Scientist: A tyrosine stands out at this site, an aromatic ring among aliphatic and polar side chains. The target is a RelE/ParE family toxin from a Dyadobacter type II toxin-antitoxin system, and the binder is a nanobody, numbered sequentially along its chain.

Target: MALYNILLLKTAEIELNESYEWYEKQKVGLGNNFIGAISSCLSSIAGNPYKYSKRYGYELRFAPVLVFPFIIAYRAIKDDRVIHIVSIFHTSRNPKKFFS

Starting nanobody: EVQLQASGGGLVQPGGSLRLSCAASGIFLLLESTSWYRQAPGKQREVVATINFDGSTKYQDSVEGRFTISRDMAKNTVYLQMNSLKPEDTAVYFCNAKDRINPDVEYWGQGTQVTVSS

Predicted complex (target, then binder):
Amino acid sequence: MALYNILLLKTAEIELNESYEWYEKQKVGLGNNFIGAISSCLSSIAGNPYKYSKRYGYELRFAPVLVFPFIIAYRAIKDDRVIHIVSIFHTSRNPKKFFS
Amino acid sequence: EVQLQASGGGLVQPGGSLRLSCAASGIFLLLESTSWYRQAPGKQREVVATINFDGSTKYQDSVEGRFTISRDMAKNTVYLQMNSLKPEDTAVYFCNAKDRINPDVEYWGQGTQVTVSS
Repeated sequence: MALYNILLLKTAEIELNESYEWYEKQKVGLGNNFIGAISSCLSSIAGNPYKYSKRYGYELRFAPVLVFPFIIAYRAIKDDRVIHIVSIFHTSRNPKKFFS
Repeated sequence: EVQLQASGGGLVQPGGSLRLSCAASGIFLLLESTSWYRQAPGKQREVVATINFDGSTKYQDSVEGRFTISRDMAKNTVYLQMNSLKPEDTAVYFCNAKDRINPDVEYWGQGTQVTVSS
């Protein structure tokens, strides 16, 4: 039973949709595989929000996505038992995108 | 937050067709499955058709071959094409979605009335 609920913030939502569309454009079905990997990573975060250490100050944690070269940046909000998914980004991207 | 809005119901004669739509707001890509349910007066709500994220489908025996569930990922919409309608299909139809990340969470749309009568 997961103790935490996942909330994708707007930036992460947009990034997820864009990445899905990109992978589907490369090969039909590849976007579905990508979403499967994202979903697995999100479920892992929801079950153990503190598995990954905080980085870059304010409570941000980073979980690598299996198989695909992506990272999920998130915060665990303990009092509300909610996890904010801040970004879902490609590993080649500069972390400064969190400020745009 | 996911919100579902069902539409497309109406009055139709036996043998006719209707197409129901279930539009989702929010992140459609993170839904495990979307289903159509129906509830006739005095009866329990029952599942009619399900489409899973991987595209696989399941149908109640009484509608298989007559109803087709499908989706349009670009419009975040799931459809139920209802052909060869019978009076027994008269019910309020509801769409339901199951959250992929939080498995105890389901979302329900408001119902749309389908009436099949001569």

How does the nanobody sit?

Colleague: All structures and binding effects here are predicted by computation, not measured. In CDR1, I27 rests on the target's L8 and E13, L29 on N17, I35 and that tyrosine, Y20, and L30 on L8 and L16. F53 in CDR2 meets the target's I35. In CDR3, R100 touches the target's S39, I101 lies against I6, S39 and L42, and N102 against N5.

Scientist: Each design is compared with the incumbent, the best so far. What does R100H do?

Colleague: The calculation disfavors it. Arginine lies against the target's helix at S39, while the histidine design has no reliable pose. A shorter, mostly neutral side chain may be a poor substitute there.

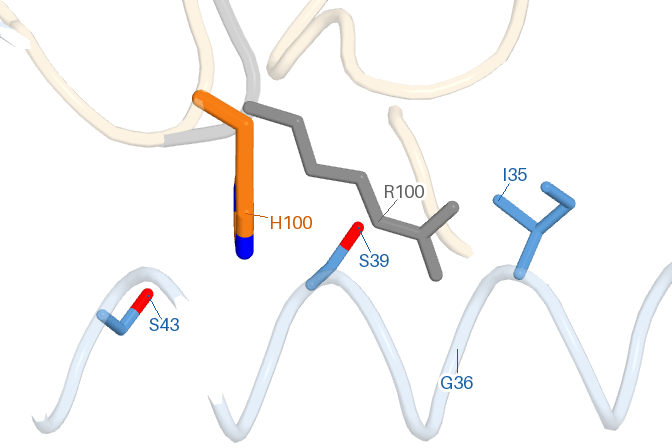
R100H near the target's I35, G36, S39 and S43, with the old side chain gray, the new one orange and target residues blue. The close-ups each come from a single predicted structure, whose polar contacts are dashed; the text follows the consensus of the predictions, so the two can differ.

Scientist: And D104T, further along CDR3?

Colleague: The calculation is indifferent. D104 has no stable contact to lose, and threonine's placement is uncertain, so aspartate stays.

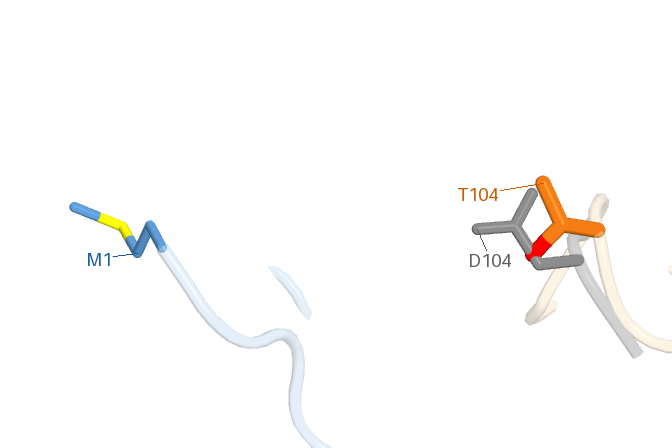
D104T with the target's M1.

Scientist: What about R100K?

Colleague: It comes out about level. Lysine keeps the positive charge and much of the reach, which may be why it fares better than histidine, though its contact with the target's S39 is unresolved. R100 remains.

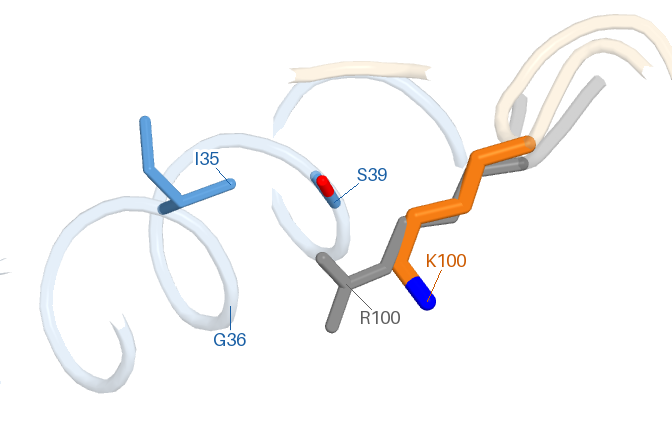
R100K beside the target's I35, G36 and S39.

Scientist: How do L30N, F53R and I101V fare together?

Colleague: They are disfavored, and no dependable pose emerges. The original residues all touch hydrophobic parts of the target, including L8, L16, I35 and L42. Making two of them polar and shrinking the third could weaken that packing, but their effects can't be separated.

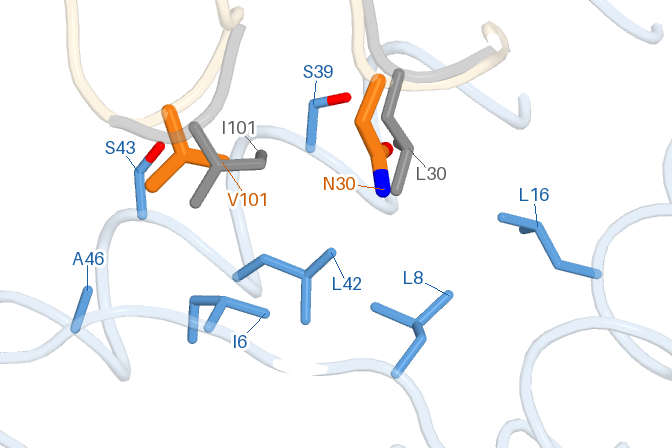
L30N and I101V laid onto the earlier pose, near the target's I6, L8, L16, S39 and L42.

Scientist: Take L29Y, F53Y and N102H.

Colleague: The calculation disfavors this set too. Larger side chains replace those facing the target's Y20, I35 and N5. Crowding is possible, but with the pose unsettled, the cause is unclear.

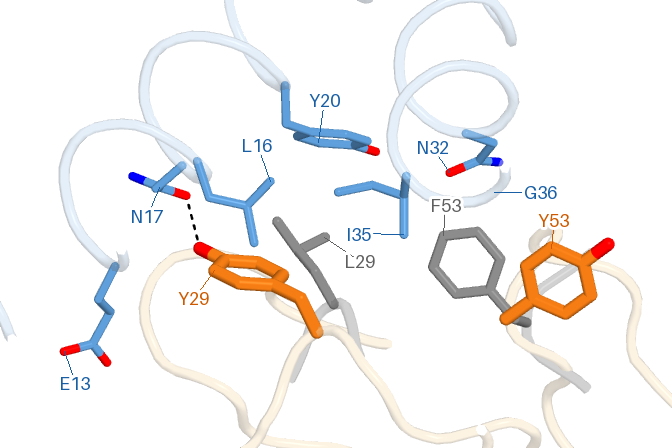
L29Y and F53Y among the target's L16, N17, Y20, N32 and I35.

Scientist: What if the only mutation is N102D?

Colleague: That is disfavored. N102 sits against N5 on the target's strand. Aspartate has nearly the same shape but brings a negative charge and loses the amide's hydrogen-bond donor. Either might matter, and the new pose is too uncertain to say which.

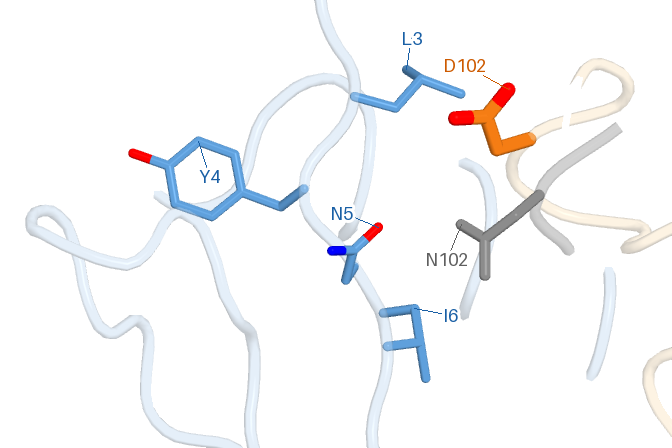
N102D by the target's L3, Y4, N5 and I6.

Scientist: Over in CDR1, what about G26R?

Colleague: It makes no appreciable difference to the calculation. G26 only grazes the target's E13. Arginine could in principle pair with that glutamate, but no trustworthy pose shows it, and glycine stays.

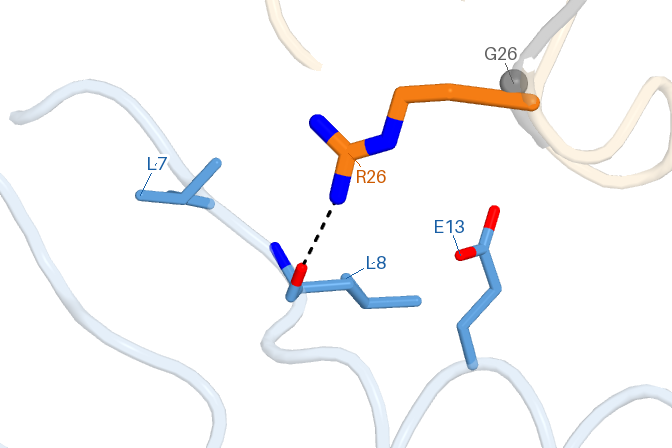
G26R near the target's L7, L8 and E13.

Scientist: And N102T?

Colleague: It is neither favored nor disfavored, so N102 is kept. Threonine's position relative to the target's N5 is uncertain. Together with the aspartate result, this suggests that a small, neutral polar residue is tolerated better than an acid.

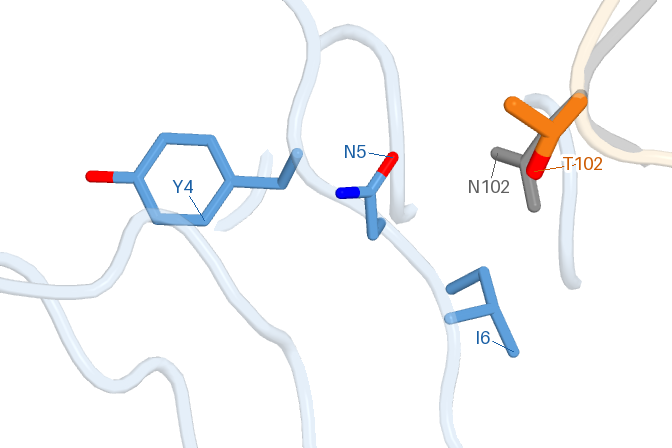
N102T alongside the target's Y4, N5 and I6.

Scientist: Suppose we combine L29V and L30W.

Colleague: The pair is disfavored by the calculation and yields no clear pose. Valine may fall short of the target's Y20 and I35, or tryptophan may be too bulky where leucine meets L8 and L16.

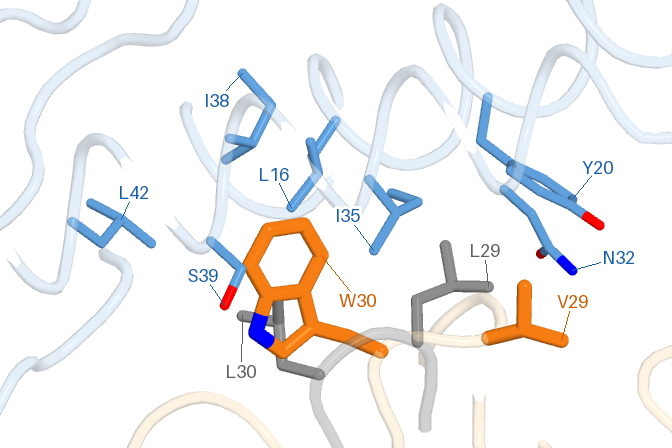
L29V and L30W amid the target's L16, Y20, I35, S39 and L42.

Scientist: What happens with L29K?

Colleague: The calculation strongly favors it, and it becomes the incumbent. Like leucine, lysine packs on the target's Y20 and I35, but it also hydrogen-bonds to N17. A long hydrocarbon chain with a polar tip seems to suit this mixed surface. Elsewhere, the binder's L30 reaches the target's S39, R100 hydrogen-bonds to that serine, and framework residue M73 meets Y20, while I27 loses touch with E13.

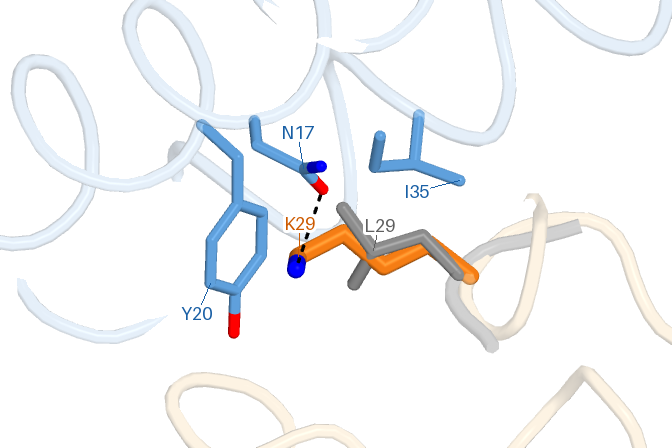
L29K with the target's N17, Y20 and I35.

Scientist: With K29 in place, how about G26L and F53Y?

Colleague: That design is strongly disfavored and lacks a credible pose. Leucine puts a hydrophobic group near the target's charged E13. Tyrosine adds a hydroxyl to a ring that now lies against the target's I35, G36 and S39, perhaps with little room to spare. Either could be responsible.

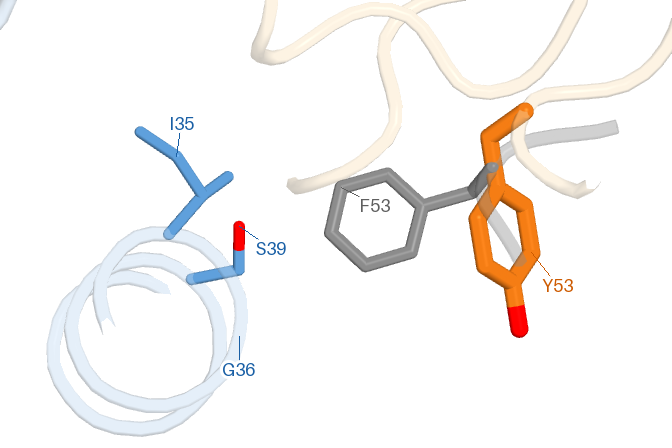
F53Y against the target's I35, G36 and S39.

Scientist: What do G26D, I27R and P103K give?

Colleague: They are favored, and all three enter the incumbent. Where I27 packed on the target's L8, R27 hydrogen-bonds to the backbone of I6, and its own backbone bonds to E13. D26 packs against E13 more fully than glycine did, despite their like charges. K103 brushes the target's L3, whereas proline had no lasting contact, and the binder's N102 loses a contact with I6. The new hydrogen bonds are a plausible source of the gain, but no mutation is isolated.

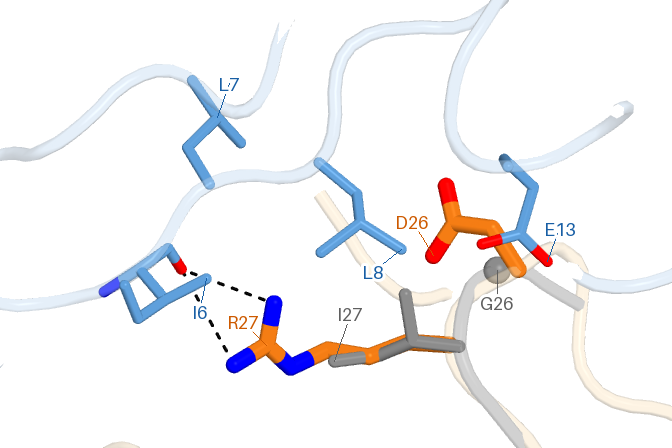
G26D and I27R by the target's I6, L7, L8 and E13.

Scientist: And D54R with I101V and D104G?

Colleague: The calculation weighs heavily against them, leaving the pose undetermined. Neither aspartate holds a steady contact, and valine trims the side chain facing the target's I6, S39 and L42. Altered charge or loop flexibility might matter, but the contacts don't explain so large a drop.

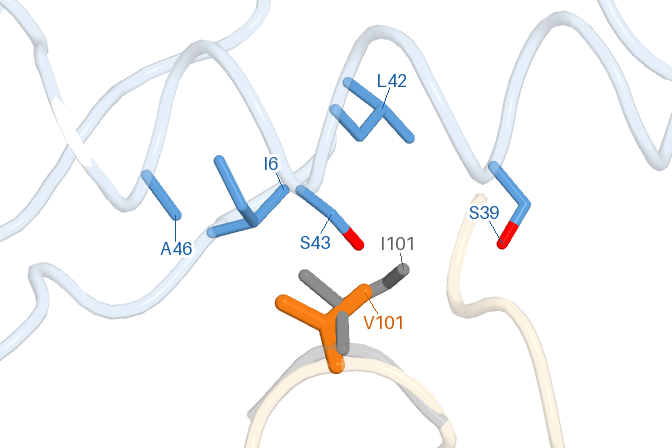
I101V laid onto the earlier pose, near the target's I6, S39, L42 and S43.

Scientist: What about F53H with I101V?

Colleague: This pair is favored and carried forward. V101 keeps isoleucine's contacts with the target's I6, S39 and L42, and the binder's N102 regains its packing on I6. H53 gives up phenylalanine's contact with I35 and finds no regular partner. Valine evidently can fit, so its companions may explain the earlier losses, but neither mutation can claim this gain alone.

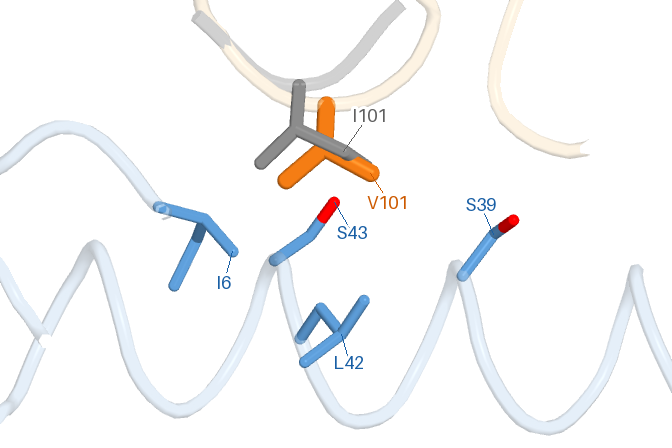
I101V facing the target's I6, S39, L42 and S43.

Scientist: Suppose D26G, K29L and K103P restore three starting residues.

Colleague: That is strongly disfavored by the calculation. L29 still packs on the target's N17, Y20 and I35, but the hydrogen bond to N17 disappears. G26 hardly reaches E13, and P103 leaves L3. This agrees with lysine's earlier benefit at position 29, although the other reversions may contribute.

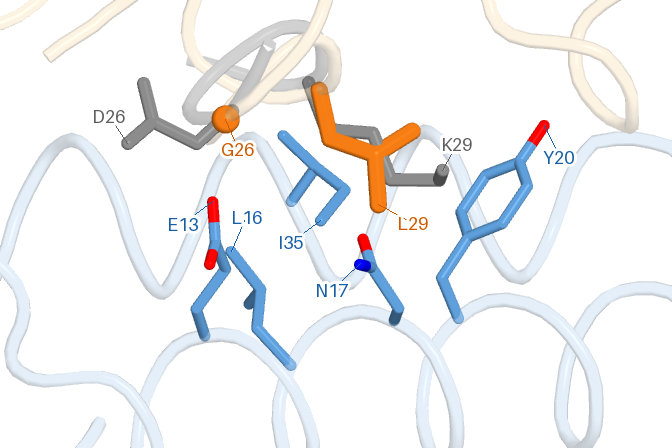
K29L and D26G with the target's E13, L16, N17, Y20 and I35.

Scientist: How do R27S, R100F and N102K do?

Colleague: They are heavily disfavored, with no convincing pose. In the incumbent, R27 and N102 both hydrogen-bond to the backbone of the target's I6, and R100 rests on S39. Serine may be too short and lysine too long to preserve those bonds, while phenylalanine removes a charge. The individual costs are unknown.

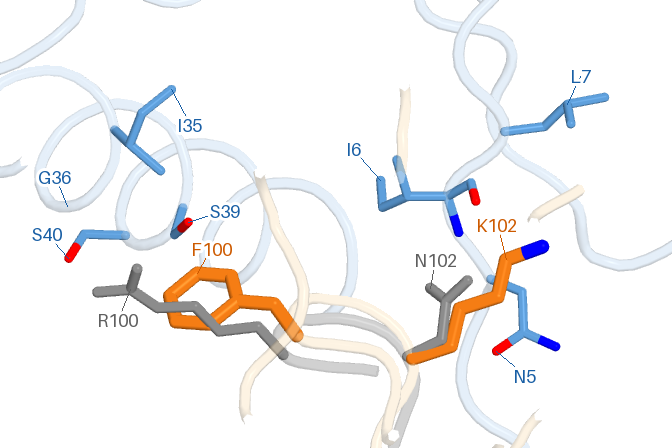
R100F and N102K laid onto the earlier pose, near the target's N5, I6, I35 and S39.

Scientist: Which design is best overall?

Colleague: The one carrying G26D, I27R, L29K, F53H, I101V and P103K. The calculation strongly favors it over the start, and its predicted interface is confident.

Final nanobody: EVQLQASGGGLVQPGGSLRLSCAASDRFKLLESTSWYRQAPGKQREVVATINHDGSTKYQDSVEGRFTISRDMAKNTVYLQMNSLKPEDTAVYFCNAKDRVNKDVEYWGQGTQVTVSS

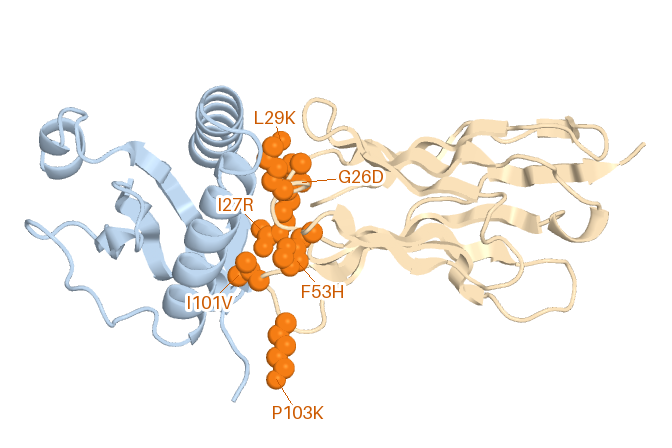
The final complex, with the target pale blue, the binder pale orange and side chains that differ from the start as orange spheres.

Scientist: So what does this target want from a binder?

Colleague: The predictions favor hydrophobic packing bordered by hydrogen bonds. The clearest preference is lysine at binder position 29, lying along the target's Y20 and I35 and bonding to N17. Aliphatic residues at 30 and 101 cover the target's I6, L8, L16 and L42. Arginine at 27 and a small, neutral polar residue at 102 meet the target's strand at I6, and a long, positive side chain suits 100, by S39. At the edges, the binder's D26, M73 and K103 touch E13, Y20 and L3.

The predictions argue against histidine at 100, aspartate at 102 and a return to leucine at 29. Aromatics at 29 or 30, asparagine at 30 and tyrosine at 53 also warrant caution, though they appear only in combinations.